# Mutating a minibinder against a TFIIS-type domain-containing protein

The target is a TFIIS-type domain-containing protein from Pseudomonadota.

Target sequence: MLESIVSQLKEYATVIADDMVIDKTGHEFTEEMQGAFERAMDFSELICPACWVKDNQTSSLTTTSKSESTELYHCEKCGFEEELAKE

Starting binder: SPARRAAERNAQIGERLLTRIQRARAGEAEGDEEAIALAASYSDEEVVRLEVRLLLPAISLLLN

Predicted structure:
Amino acid sequence: MLESIVSQLKEYATVIADDMVIDKTGHEFTEEMQGAFERAMDFSELICPACWVKDNQTSSLTTTSKSESTELYHCEKCGFEEELAKE
Amino acid sequence: SPARRAAERNAQIGERLLTRIQRARAGEAEGDEEAIALAASYSDEEVVRLEVRLLLPAISLLLN
Repeated sequence: MLESIVSQLKEYATVIADDMVIDKTGHEFTEEMQGAFERAMDFSELICPACWVKDNQTSSLTTTSKSESTELYHCEKCGFEEELAKE
Repeated sequence: SPARRAAERNAQIGERLLTRIQRARAGEAEGDEEAIALAASYSDEEVVRLEVRLLLPAISLLLN
């Protein structure tokens, strides 16, 4: 029962994402993009946005402390970086 | 929870990247050559994909 509901919600989310892409670009989701989107919904780790949009990959970001107040997120595959406040 | 925190961080990371790109495209990053080069490396379709990616953290919070 709960598994069926979760599966339905994931399917609806994929349809919404596909509709957004069609609306803004005039192109449907490719099967590769759809697969990457579906994998990311099951993936609770930090995902590099650059790898995702450019290579359809769900690459994990590494986290290091940059200072007492900030963390640095880094992708070893493509070099993407972002700095966010801790907490 | 660790899963909720990860979803929030994914959202923050995606929003910051998209904002930097959009600001550079709007001419609001003059003199910031890194931001201009970053924005130039993303196509219009890739920017749309970044917008779609913002759905992932919200969906993860609802599903988990």

All structures and binding outcomes here are computed predictions, not measurements.

## I13V, R16F and L56Q

After I13V, R16F and L56Q, predicted affinity is lower, so the starting design remains the running best. The shorter Val13 no longer reaches target Tyr73, and Phe16 gives up a salt bridge to target Glu82. Gln56 gains a backbone hydrogen bond but leaves target Phe37 and Trp52, aromatic neighbors that probably suit leucine better than a polar amide.

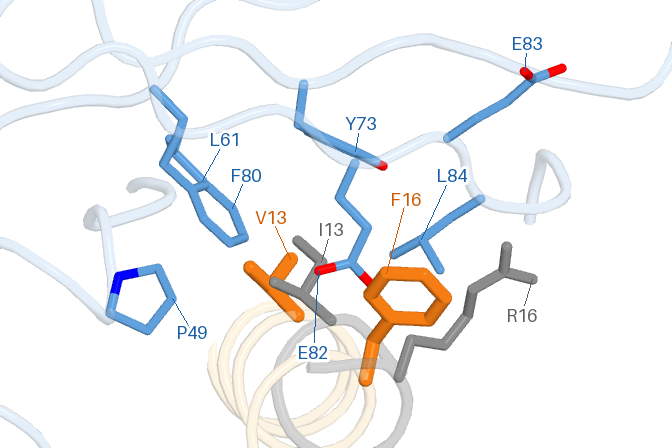
I13V and R16F, with old side chains gray and new ones orange, near target Tyr73, Glu82 and Leu84 in blue. Only one of the repeated predictions is pictured each time, with dashes for its possible hydrogen bonds; some don't hold up in repeat predictions, and the text doesn't count them.

## N10W, Q12L, R16H and L50W

Under N10W, Q12L, R16H and L50W, predicted binding is severely impaired. No reliable complex emerges, leaving only the old contacts as clues. Binder Asn10 hydrogen-bonds to the backbone of target Glu45 and Ile47, an arrangement that tryptophan probably cannot copy. Replacing Arg16 also puts its salt bridge at risk.

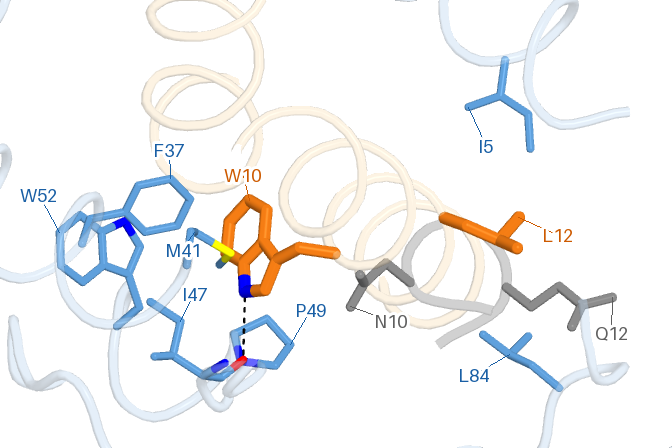
N10W and Q12L, with target Ile47, Trp52 and Leu84.

## A6I, R9W and R53K

Together, A6I, R9W and R53K compromise predicted affinity. Trp9 still rests against target Leu46 but loses arginine's salt bridge to Glu71 and hydrogen bonds to Tyr73 and the Ala85 backbone. Lys53 drops a hydrogen bond to target Ile47 without gaining a partner. These losses seem to outweigh the new packing of Ile6 along target Phe43 to Glu45.

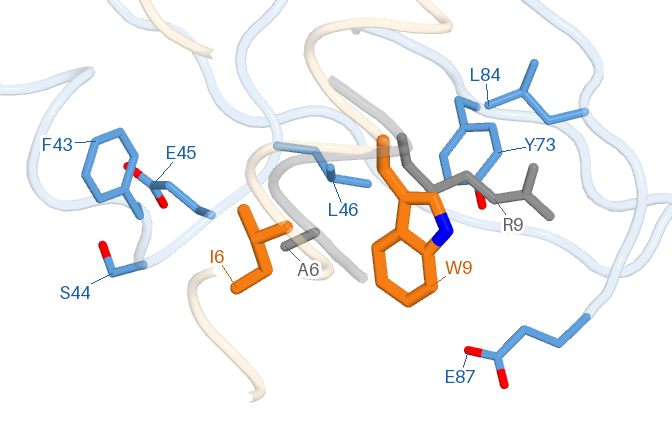
R9W and A6I, with target Phe43, Ser44, Leu46 and Tyr73.

## L17W, S41T and V52L

The L17W, S41T and V52L mutant is expected to bind less tightly than the running best. Trp17 and Thr41 keep their predecessors' partners, while Leu52 trades target Phe37 for Phe29. Elsewhere, contacts with target Leu84 and Trp52 are lost and others appear, so the cause is unclear.

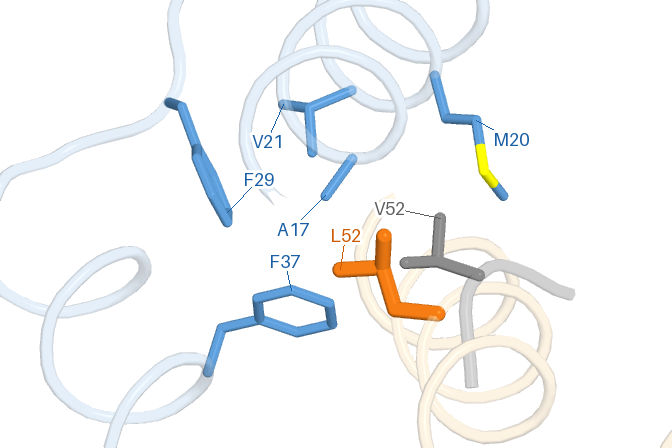
V52L among target Ala17, Met20, Phe29 and Phe37.

## E45L, V48I, L50S and L56G

With E45L, V48I, L50S and L56G on the binder, computed binding is down against the running best. Ser50 loses target Val53, and Gly56 has no side chain to offer target Phe37, Ala40 and Trp52. The binder moves, Ile48 leaves valine's old patch, and Leu45 finds no lasting partner. Removing two packed leucines plausibly loosens the binder's third helix.

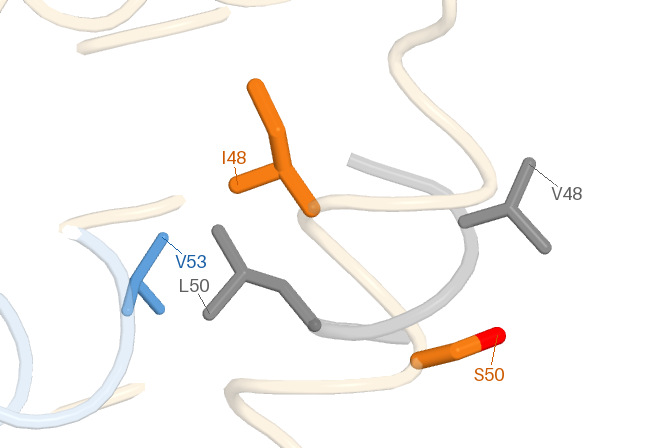
V48I and L50S near target Val53, with the old binder overlaid on the new pose.

## E15R, P57I and S60Y

Given E15R, P57I and S60Y, predicted binding rises, and this mutant becomes the running best. Neither Pro57 nor Ser60 engages the target steadily, whereas Ile57 and Tyr60 both settle against target Phe43 as the binder repositions. Binder Ala7 also forms a backbone hydrogen bond with that residue, while Arg15 makes no stable contact.

Covering the aromatic ring is a likely benefit, and removing proline may regularize the helix, but the mutations' effects cannot be separated.

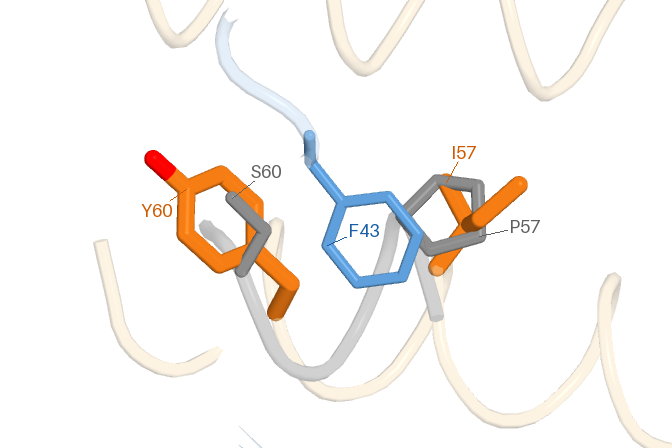
P57I and S60Y beside target Phe43, with the old binder overlaid on the new pose.

## E8R, L17R, Q22R and V52E

After E8R, L17R, Q22R and V52E, modelled affinity is higher, and all four are carried forward. E8R removes a negative charge near target Glu87. Arg17 still lies against target Phe80 and adds a salt bridge to Glu82 and a hydrogen bond to the Glu81 backbone: arginine can pack with its stem while bonding with its tip.

In the shifted complex, Arg22 meets target Val21 and Glu52 meets target Met33. A better charge match to the target's acidic C-terminal stretch probably contributes to the gain.

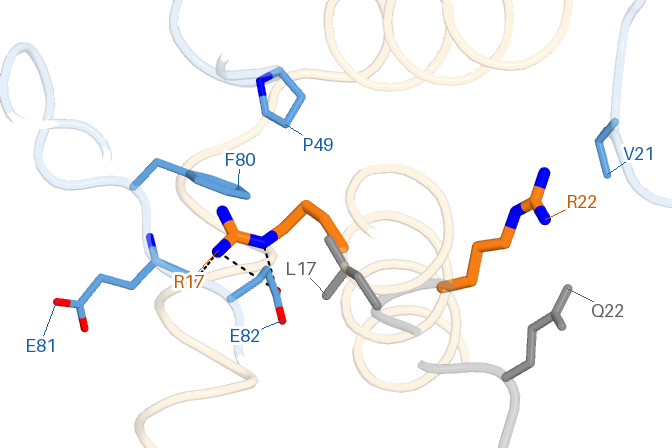
L17R and Q22R, with target Val21, Phe80, Glu81 and Glu82.

## A3G, I13N, Y42F and R53S

Modelled binding under A3G, I13N, Y42F and R53S is greatly impaired. The mutant cannot be placed with confidence. In the running best, Ile13 fills a hydrophobic patch formed by target Pro49, Leu61, Tyr73, Phe80 and Leu84, where asparagine is probably too polar. Ser53 may also be too short to cover target Pro49 and Trp52.

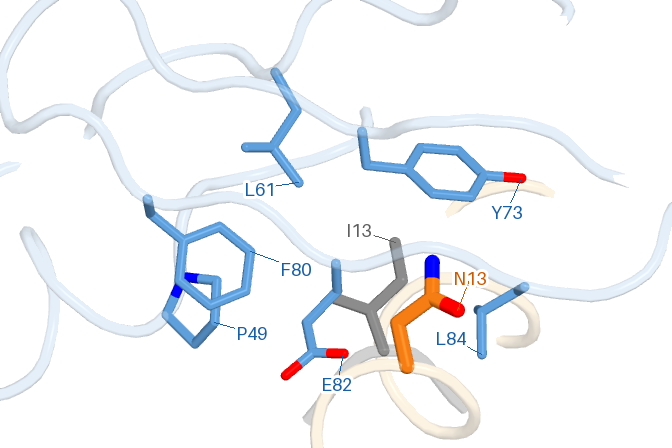
I13N overlaid on the earlier pose, among target Pro49, Leu61, Tyr73 and Phe80.

## R9L, R17K and R53L

The R9L, R17K and R53L mutations sharply compromise predicted affinity. There is no dependable structure to inspect, but the three arginines in the running best hydrogen-bond to the target backbone at Ala85, Glu81 and Ile47, respectively. Leucine's side chain cannot do this, and lysine keeps the charge without arginine's broad bonding group, so several anchors may fail at once.

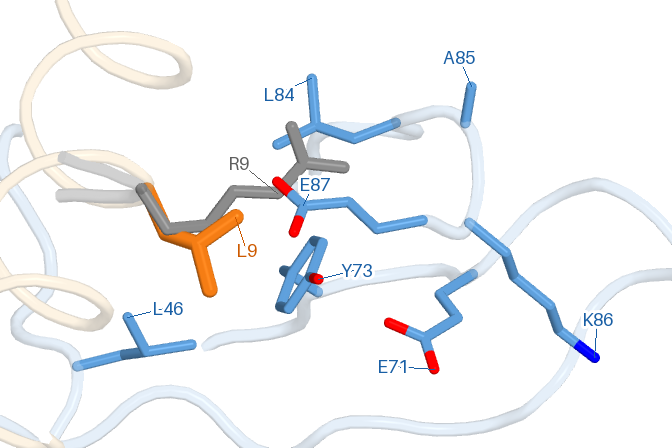
R9L, with target Leu46, Tyr73, Ala85 and Glu87.

## A6L, R16L, E52R and L55I

The A6L, R16L, E52R and L55I mutant is predicted to bind less tightly than the running best. Leu16 keeps target Leu84 but loses the Glu82 salt bridge and Glu83 backbone bond. Arg52 leaves target Met33, and Ile55 exchanges target Ile22 for Tyr12. Although Leu6 reaches target Leu46, binder Ala7 loses its backbone bond. The added packing apparently cannot repay the lost polar links.

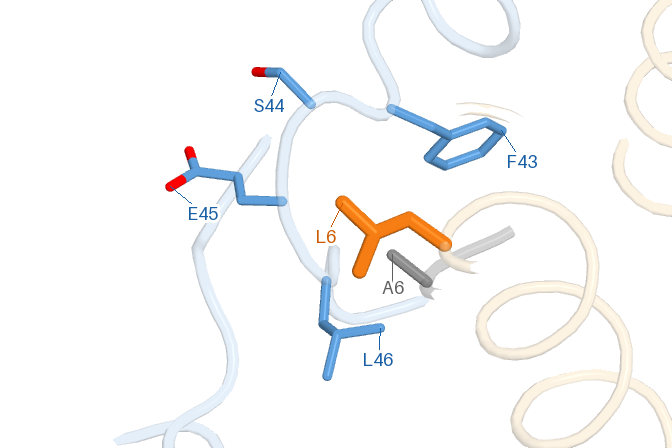
A6L beside target Phe43, Ser44, Glu45 and Leu46.

## R9K, R20H, E52N and R53I

R9K, R20H, E52N and R53I bring computed binding down relative to the running best. Lys9 retains the salt bridge to target Glu87 but neither hydrogen bond, suggesting that charge is only part of arginine's job. His20 loses the salt bridge to target Glu82, Asn52 disengages, and Ile53 keeps only target Trp52 as the binder shifts.

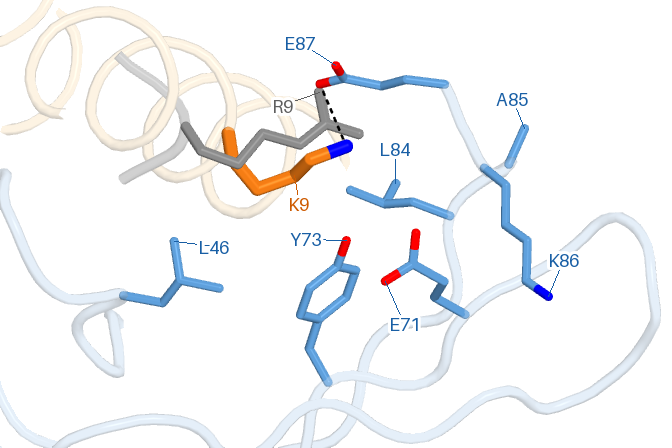
R9K, with target Leu46, Tyr73, Ala85 and Glu87.

## N10G, R15K, E46Q and R49I

Given N10G, R15K, E46Q and R49I, predicted binding drops steeply. No trustworthy arrangement is found. The mutations remove the amide of Asn10, the charge that pairs Glu46 with target Lys54, and the group that links Arg49 to target Glu32 and the Val53 backbone. Losing polar anchors on two helices together is a reasonable explanation.

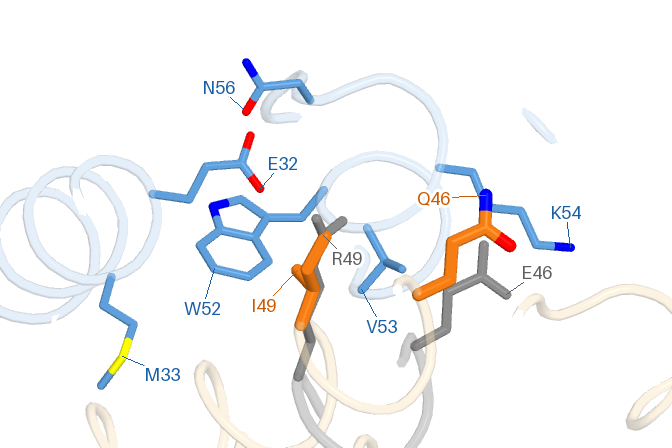
R49I and E46Q, with target Glu32, Val53 and Lys54.

## N10W, Q12M, I13M and V48Q

After N10W, Q12M, I13M and V48Q, predicted affinity is far lower. Trp10 and Met13 actually touch more of the target, while positions 12 and 48 remain peripheral. However, the binder moves, losing hydrogen bonds to the backbone of target Glu45 and Phe43 and its packing against Ser44. The bulkier side chains may displace the first helix, so more contact need not mean a better fit.

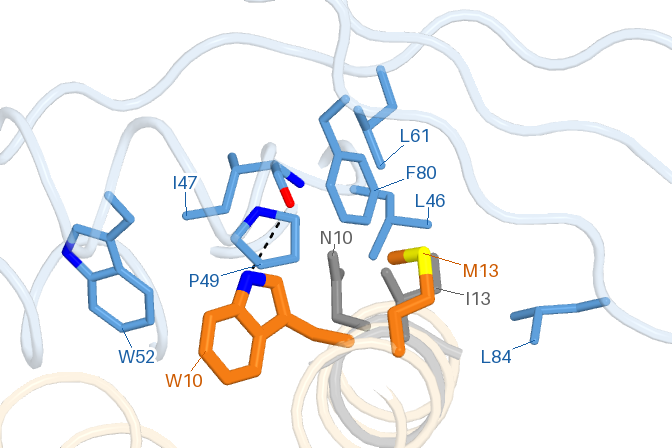
I13M and N10W, with target Leu46, Ile47, Pro49, Trp52 and Phe80.

## A6P, G14A, E30G and R53F

Under A6P, G14A, E30G and R53F, predicted binding is improved, and this mutant becomes the running best. Phe53 gives up arginine's hydrogen bond but keeps target Pro49 and Trp52 and adds packing against Phe43 and Ile47. Its ring may fill this hydrophobic site in a way that lysine, serine, leucine and isoleucine do not.

As the binder resettles, Arg49 gains hydrogen bonds to target Trp52 and Asn56. Pro6 stays on target Ser44, Ala14 grazes target Pro49, and Gly30 remains outside the interface. These three could still affect the binder's shape, so Phe53 cannot take sole credit.

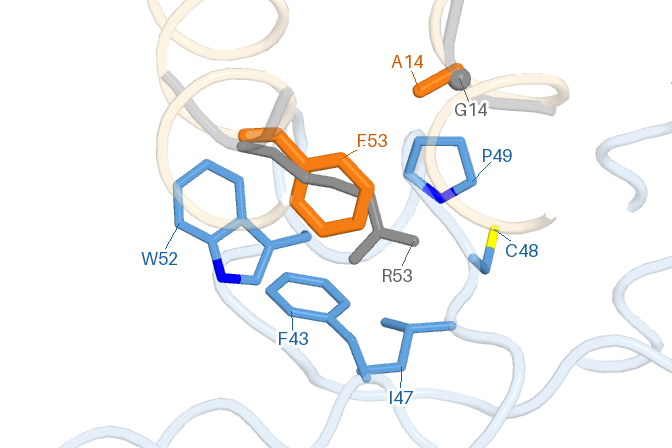
R53F and G14A, with target Phe43, Ile47, Pro49 and Trp52.

## P6L, Y42D and R49I

The P6L, Y42D and R49I mutations severely compromise modelled affinity. The mutant's placement is uncertain. In the running best, Tyr42 covers target Val53 and Lys54, and Arg49 hydrogen-bonds to target Trp52, Val53 and Asn56. Aspartate lacks the ring and isoleucine the bonding group, which probably weakens the hold on this region.

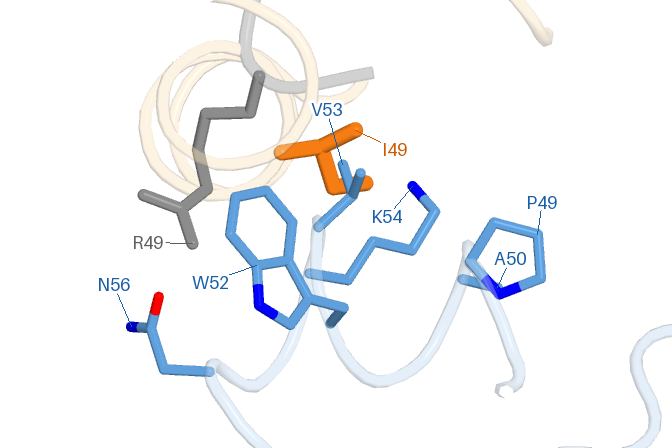
R49I overlaid on the earlier pose, near target Trp52, Val53 and Asn56.

## R8Y, A14R and E46A

The R8Y, A14R and E46A mutant is expected to bind far less tightly than the running best. Without a credible complex, the reasons are tentative. Ala46 cannot form glutamate's salt bridge to target Lys54, and Arg14 may crowd target Pro49. Arg8 has little contact to lose.

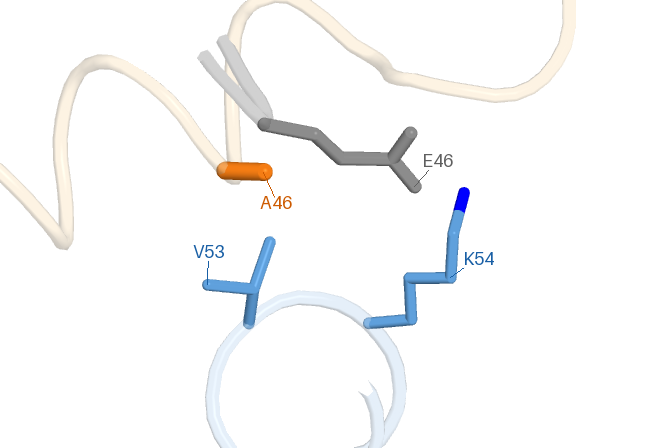
E46A overlaid on the earlier pose, beside target Val53 and Lys54.

## The best design and what the predictions favor

The best design carries A6P, E8R, G14A, E15R, L17R, Q22R, E30G, V52E, R53F, P57I and S60Y. It is predicted to bind far better than the start, with a confidently modelled interface.

Final binder: SPARRPARRNAQIARRRLTRIRRARAGEAGGDEEAIALAASYSDEEVVRLEEFLLLIAIYLLLN

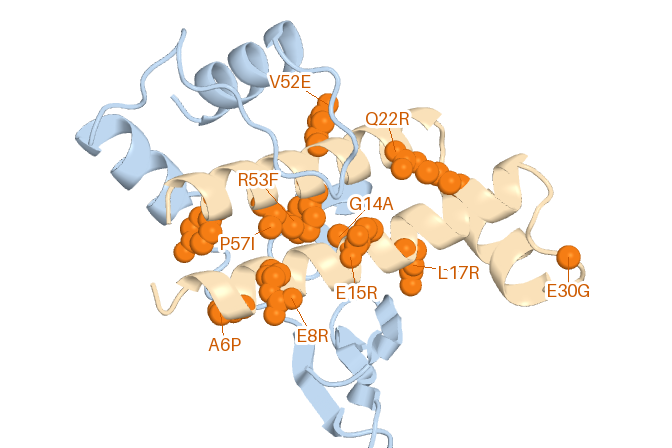
The final complex, with the target pale blue, the binder pale orange and changed side chains as orange spheres.

On the binder's first helix, the predictions favor arginines at 9, 16, 17 and 20, facing the glutamates and backbone of the target's C-terminal region. They also favor a compact amide at 10 to bond with the target backbone, and isoleucine at 13 against target Leu61, Tyr73 and Phe80.

Around target Trp52 to Asn56, the favored binder residues are the aromatic Tyr42, acidic Glu46, hydrogen-bonding Arg49 and nonpolar Leu50. Further along the third helix, Phe53, Leu56, Ile57 and Tyr60 supply hydrophobic cover for target Phe37, Phe43 and Trp52.

Because every mutant combines several mutations, these preferences are inferences. The predictions argue against bulk at 10, small or polar replacements for the nonpolar residues at 13, 50 and 56, and removal of the charged anchors at 9, 16, 46 and 49.